# A minibinder for the ATP synthase epsilon chain

The target was the epsilon chain of ATP synthase from *Rhizobium johnstonii*. Its site comprised a largely nonpolar face of beta strands, bordered by loops bearing acidic residues and by a lysine on a helix. The 92-residue minibinder met this surface with its second and third helices.

Target sequence: MADNFNFELVSPERLLLSEMVTEVVIPATEGEMTVMANHAPTMTTIKPGVVSVRSASGKKQDYVVFGGFADILPTGCTLLAESAVPVEELQKDELTRRIEAARQELEHAELHEHKSKLEHFIMEMTHLRGVVEQD

Starting binder: SREMRRKVERFIEEAEAAHERAMAEAGDDEQHKVTELLIAIRRAIRDLFDEIDASGLSPAEKYELQKMFVEADKGMAKTHLARRAEIARRRQ

Folding the sequences together gives this model.
């Protein structure tokens, strides 16, 4: 029997989800992370990617997130997204637009560390675009 | 250590002050400006989160400092979302 925990997905623009779930898969910076009830307390940053949610009813819901961080506790998980949208609401050119904005920022970046972060972000976004636009 | 803690506390104070000013100045049709500010703050928090992770602090110290960011960020987001809900209600 799968235990439930509370999951909230929040961005500054909207509360995307707040419900009891059995499993959430998040694109944590160090790798994909599966969160279930009784997960040890963990905090992690979130890279651009897909958040997959299985509700207590068995319904599956996918969200595209563009960065953020997650606070994981045995009884609940809050994902504070920089920006997020249900996969079905994602605009066709949104990922391309975000990649282009990051490339423009990279063009003006002077610090090696800043350039490296932007290059990594662009790589992650390009990969995400490939995954999401397959179908 | 004390230096990292003071950096975290200073950032939170400055972010909350900037958020308060933006909330006071933005009219009903300017709420996107507050949204943009909160996105920028969250992005900066992510960078400090990484800085804490890379530090030599103990796991317990890292968790404590990162939790401070999460609580502050959550509070600002909830305040902003509550304001947007209020505006939507007045327009109905």
């Amino acid at each position: 029997m799968a235990d439930n925990f509370n999951f909230e997905l929040v961005s500054p623009e909207r509360l995307l989800l707040s419900e009891m779930v059995t499993e959430v898969v998040i694109p944590a910076t160090e790798g994909e992370m599966t969160v279930m009830a009784n997960h040890a307390p963990t905090m992690t940053t979130i890279k651009p990617g897909v958040v997959s949610v299985r509700s207590a009813s068995g319904k599956k819901q996918d969200y595209v997130v563009f960065g953020g961080f997650a606070d994981i506790l045995p009884t609940g998980c809050t994902l504070l997204a920089e920006s997020a949208v249900p996969v079905e609401e994602l605009q066709k050119d949104e990922l391309t637009r975000r990649i282009e904005a990051a490339r423009q920022e990279l063009e003006h970046a002077e610090l090696h560390e800043h350039k490296s972060k932007l290059e990594h972000f662009i790589m992650e976004m390009t990969h995400l675009r490939g995954v999401v636009e397959q179908d | 250590s004390r230096e990292m803690r003071r950096k975290v506390e200073r950032f939170i104070e400055e972010a909350e002050a900037a958020h308060e000013r933006a909330m006071a100045e933005a009219g009903d049709d300017e709420q996107h400006k507050v949204t943009e500010l909160l996105i920028a703050i969250r992005r900066a928090i992510r960078d400090l989160f990484d800085e804490i992770d890379a530090s030599g602090l103990s796991p317990a110290e890292k968790y404590e400092l990162q939790k401070m960011f999460v609580e502050a960020d959550k509070g600002m987001a909830k305040t902003h979302l509550a304001r947007r809900a209020e505006i939507a209600r007045r327009r109905q």

All structures and binding changes were computed by a predictive model, and none was measured. Each variant was made from, and compared with, the best design so far, termed the parent.

## The Pro12 loop and the Phe69 strand

The first variant had arginine in place of the binder's His80, which grazed target Pro12. It showed poorer predicted binding and was discarded. Arginine touched the proline just as lightly, while binder Thr35 lost its contact there, so the long, charged side chain may have unsettled packing around the loop.

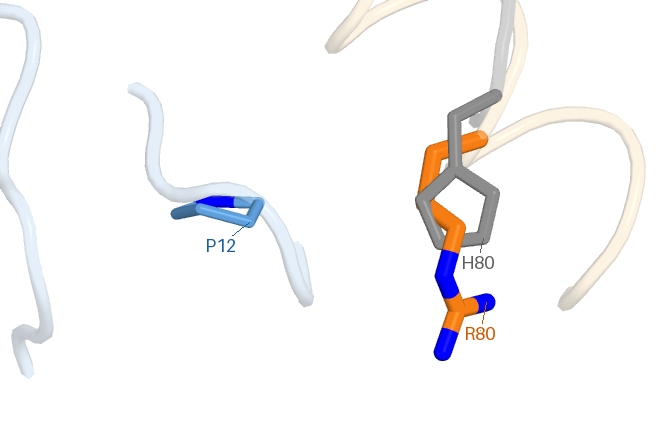
Arginine in place of His80 beside target Pro12, with the old side chain gray, the new one orange and the target blue. The close-ups each come from a single predicted structure, whose polar contacts are dashed; some don't hold up in repeat predictions, and the text doesn't count them.

The next had tyrosine in place of Arg43, which formed a salt bridge with target Glu82, and isoleucine in place of Val70, which lay against target Met43, Phe69 and Asp71. Carrying both, the binder was impaired in modelled binding, and the parent stood. Tyrosine met Glu82 without a charge pair, isoleucine additionally reached target Leu80, and binder Asp73 left target Phe69. Neither substitution could be blamed individually.

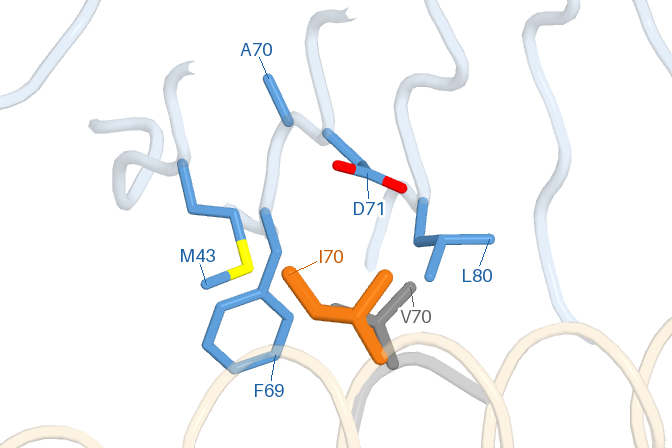
Isoleucine in place of Val70, with target Met43, Phe69, Ala70, Asp71 and Leu80.

Tyrosine was then put in place of Arg42, which touched target Pro12, Phe69, Leu80 and Glu82 and hydrogen-bonded to the backbone of Ala81. This variant was predicted to associate more readily and became the parent. Tyrosine bonded instead to the backbone of target Gly68 and rested on that glycine, Phe69 and Glu82. A flat ring probably suited the surface left open by glycine, with its hydroxyl supplying a polar anchor.

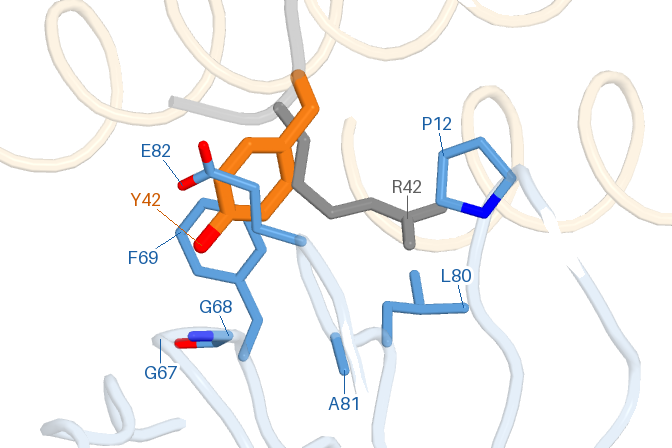
Tyrosine in place of Arg42, with target Pro12, Gly68, Phe69, Ala81 and Glu82.

Another variant combined histidine in place of Thr35 with methionine in place of Leu38. Both original residues lay on target Pro12, and the threonine also met Glu13. The predicted effect was much weaker binding, and the pair was dropped. Methionine stayed on the proline, but histidine retained only Glu13. The fit around Pro12 appeared sensitive to shape, although the two effects were not separated.

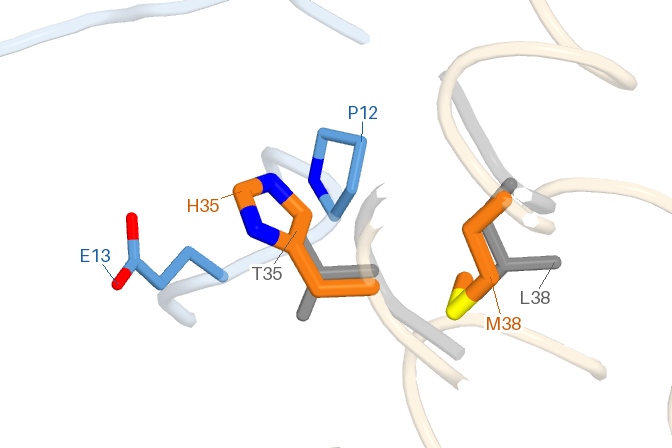
Histidine in place of Thr35 and methionine in place of Leu38, with target Pro12 and Glu13.

On the third helix, tyrosine was introduced in place of Asp73, then against target Leu80, and valine in place of Ala77, which brushed target Val10 and Ser11. With both in the sequence, expected affinity was higher, and they were carried forward. Each made only light contacts, now including target Pro12, while binder His80 gained a hydrogen bond to that proline's backbone. Removing a charge and adding bulk beside nonpolar residues may together have seated the helix better.

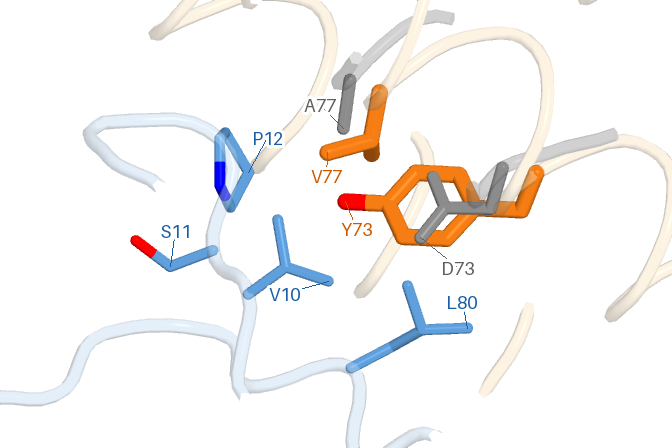
Tyrosine in place of Asp73 and valine in place of Ala77, with target Val10, Ser11, Pro12 and Leu80.

## The Met43 strand and the surrounding acidic residues

Isoleucine was tested in place of Glu71, whose negative charge sat near target Asp71. The variant showed essentially unchanged predicted binding and was not adopted. Isoleucine found no lasting partner, though binder Lys74 paired with target Glu8. The apparent repulsion had perhaps cost little, as is common for charges exposed to water.

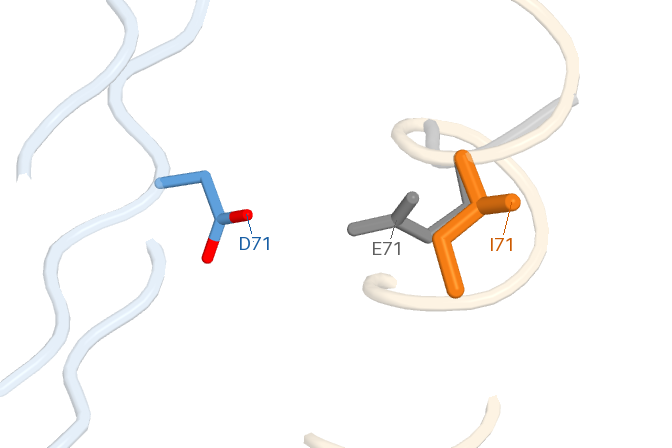
Isoleucine in place of Glu71, near target Asp71.

The following variant had aspartate in place of Phe49, which covered target Met43, Thr44 and Thr45, and histidine in place of Tyr63, which also touched Met43. Carrying these, the binder was about unchanged in modelled binding, so the parent remained. Aspartate met target Phe69, histidine skimmed Thr42 and Met43, and binder Lys67 lost its salt bridge to target Asp71. The contacts did not explain why these losses were tolerated.

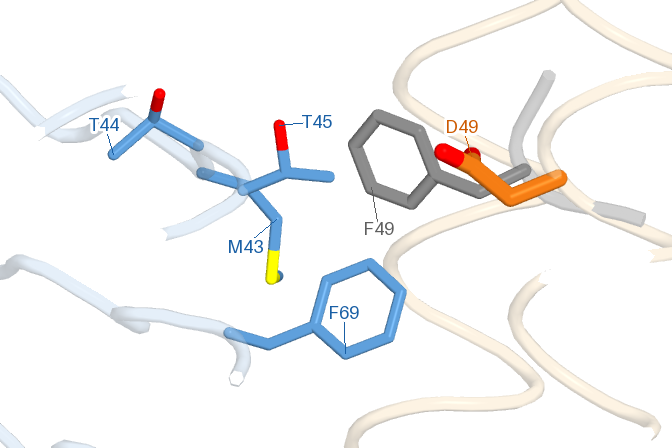
Aspartate in place of Phe49, with target Met43, Thr44, Thr45 and Phe69.

Methionine in place of Phe49 probed the same contacts with target Met43, Thr44 and Thr45 on their own. This variant was predicted to associate about as readily as the parent, which was kept. Methionine gave up that strand for target Phe69, suggesting that an aromatic ring was dispensable here.

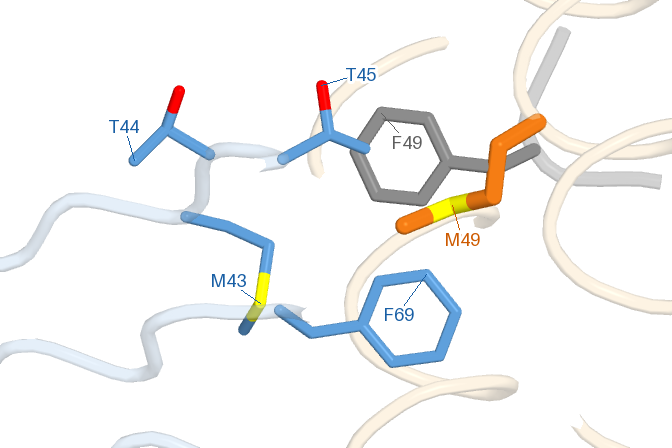
Methionine in place of Phe49, with target Met43, Thr44, Thr45 and Phe69.

Lysine was next put in place of Arg43, the salt-bridge partner of target Glu82. The computed effect was neither stronger nor weaker binding, and arginine stayed. Despite its positive charge, lysine made only marginal contact with the glutamate, implying that this bridge contributed little.

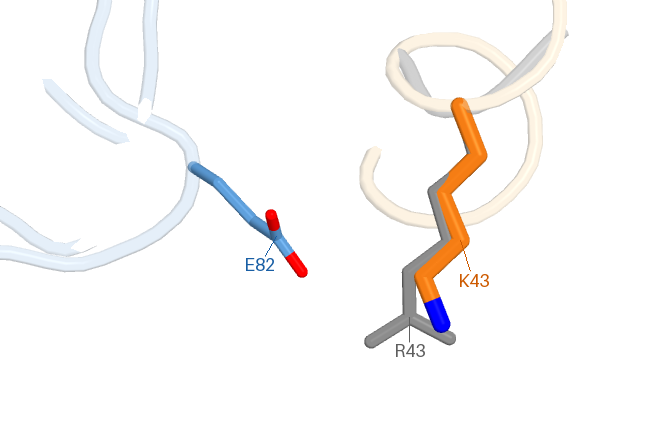
Lysine in place of Arg43, beside target Glu82.

A further variant had tryptophan in place of Arg46, which in this parent also paired with target Glu82, and phenylalanine in place of Tyr63, on target Met43. Once both were present, expected affinity was lower, and they were set aside. Tryptophan lay on target Thr45 and Phe69, and phenylalanine on Thr42 and Met43. This packing may not have offset the missing charge and hydroxyl, or tryptophan may have been too bulky.

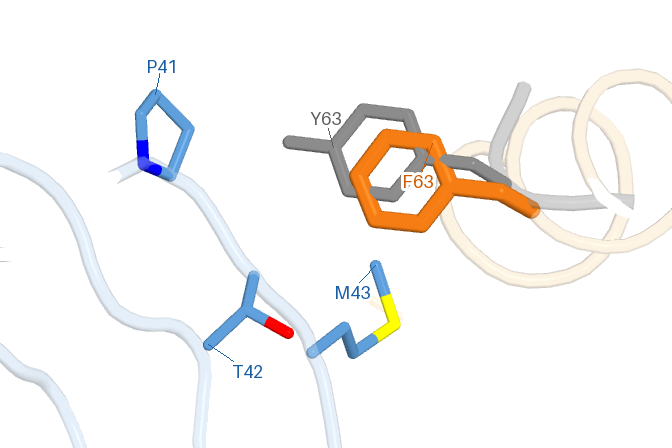
Phenylalanine in place of Tyr63, with target Pro41, Thr42 and Met43.

Valine in place of Arg43, the partner of target Glu82, was then combined with tyrosine in place of Ile45, which rested on target Phe69. The variant showed similar predicted binding and was not retained. Valine had no stable contact, while tyrosine remained on Phe69. Unless the effects cancelled, the salt bridge was again expendable and the larger ring added little.

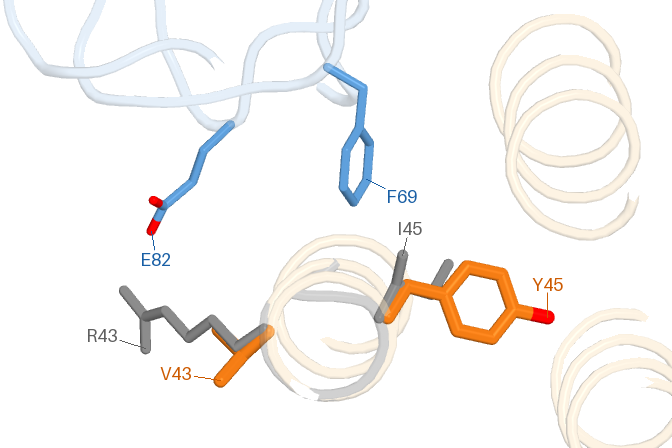
Tyrosine in place of Ile45 and valine in place of Arg43, with target Phe69 and Glu82.

## The sheet face and its flanking loop

Leucine was tried in place of His80, now hydrogen-bonded to the backbone of target Pro12. Carrying it, the binder was little changed in modelled binding, and histidine was kept. Leucine merely grazed the proline. The bond thus seemed optional, and the earlier penalty with arginine may have reflected its length or charge.

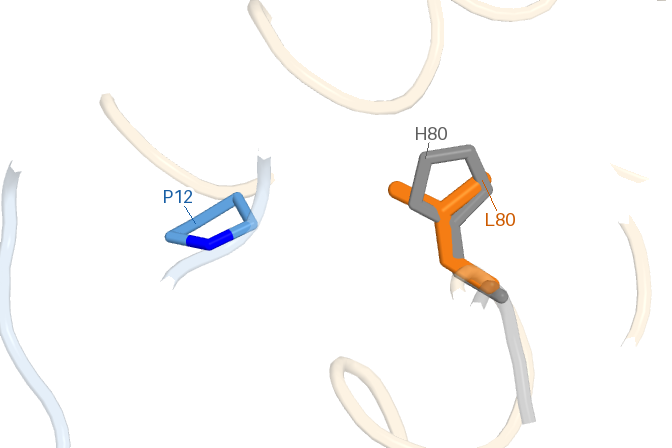
Leucine in place of His80, beside target Pro12.

Phenylalanine was placed on the third helix in place of Val70, which touched target Met43 and Phe69. The variant was predicted to associate more readily and became the parent. The ring kept those partners and extended to target Ala70, Asp71, Thr78 and Leu80. It probably filled space over the sheet that valine left empty, burying more nonpolar surface. Isoleucine, tested only alongside another substitution, had reached less far.

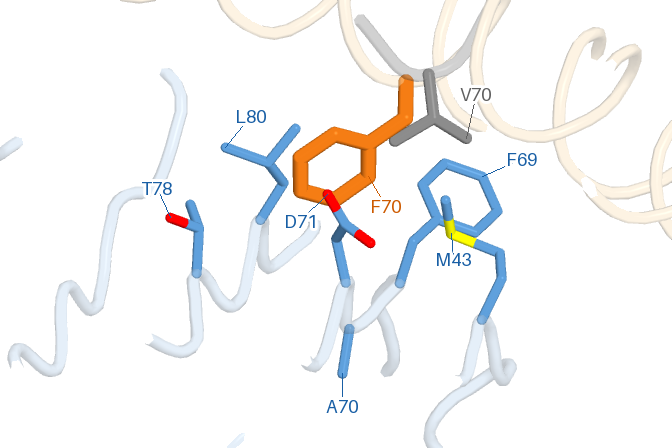
Phenylalanine in place of Val70, with target Met43, Phe69, Ala70, Asp71, Thr78 and Leu80.

Serine was introduced in place of Leu81, which lay along target Glu13, Arg14 and Leu15. The predicted effect was weaker binding, so leucine stayed. Serine kept only a faint contact with Leu15, and was presumably too small and polar to cover that leucine and the aliphatic stems of its charged neighbours.

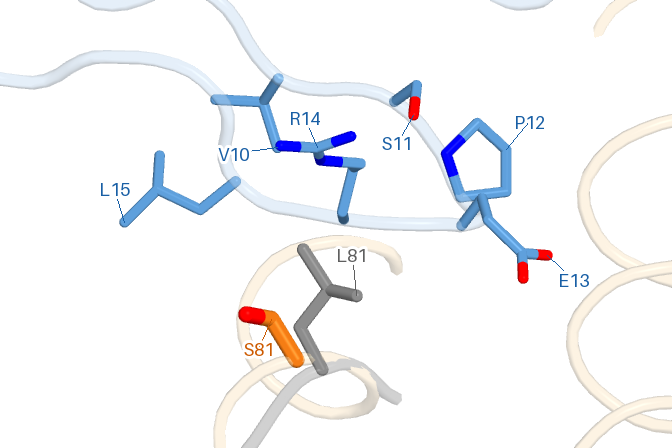
Serine in place of Leu81, with target Val10 through Leu15.

Another variant had glutamate in place of Asp47, which paired with target Lys117, and leucine in place of Arg84, which lay on target Glu13 and bonded to its backbone. With both in the sequence, expected affinity was about the same, and the parent stood. Each new residue only brushed the old partner. Binder Asp50 also lost its bridge to Lys117, and His80 its bond to target Pro12, suggesting that these peripheral polar links mattered little.

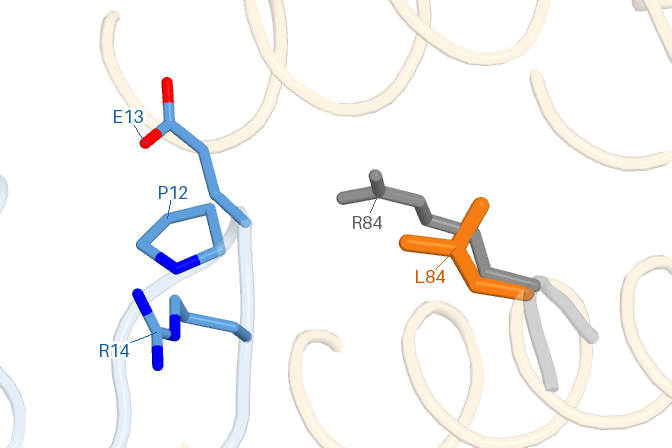
Leucine in place of Arg84, with target Pro12, Glu13 and Arg14.

Isoleucine was tested in place of Phe49, which now contacted target Met43, Thr45 and Phe69. The variant showed roughly unchanged predicted binding and was not adopted. Isoleucine held Thr45 and Phe69 but released Met43, again pointing to a permissive position.

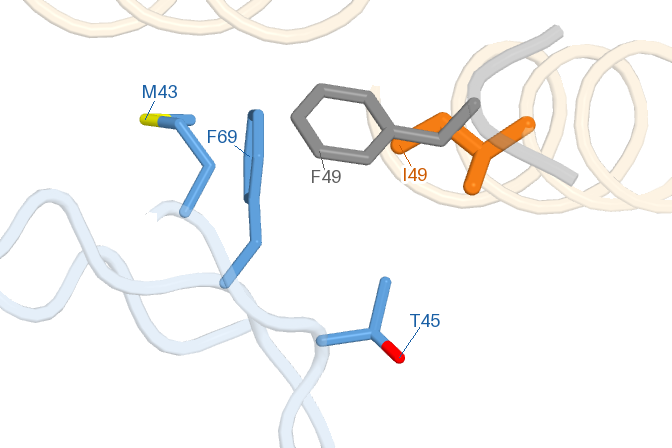
Isoleucine in place of Phe49, with target Met43, Thr45 and Phe69.

## The interface as a whole

The best design carried tyrosine in place of Arg42, phenylalanine in place of Val70, tyrosine in place of Asp73 and valine in place of Ala77. Its predicted binding was far better than that of the starting binder, and its interface was modelled with confidence.

Final binder: SREMRRKVERFIEEAEAAHERAMAEAGDDEQHKVTELLIAIYRAIRDLFDEIDASGLSPAEKYELQKMFFEAYKGMVKTHLARRAEIARRRQ

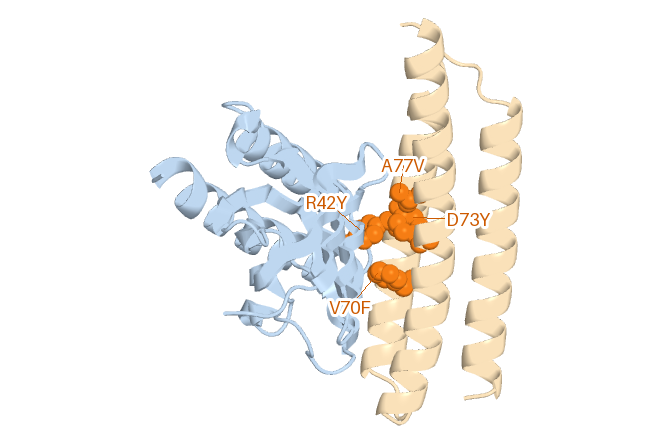
The final complex, with the target pale blue, the binder pale orange and side chains differing from the start as orange spheres.

The predictions favored aromatic coverage of the target's sheet. Binder position 42 was best served by tyrosine, bonded to the backbone of target Gly68, and position 70 by phenylalanine, spanning target Met43, Phe69 and Leu80. Tyr73 and Val77 were favored as a pair near target Leu80 and Pro12. Along the proline's loop, the models supported retaining the binder's compact Thr35 with Leu38, and a sizeable nonpolar residue such as leucine at 81.

Binder position 49 accepted varied side chains, while the charges at 43, 47, 71 and 84 could be altered in some variants with little predicted effect. The predictions argued against arginine at 80 and serine at 81. They also disfavored, as pairs, Tyr43 with Ile70, Trp46 with Phe63 and, most strongly, His35 with Met38 beside target Pro12.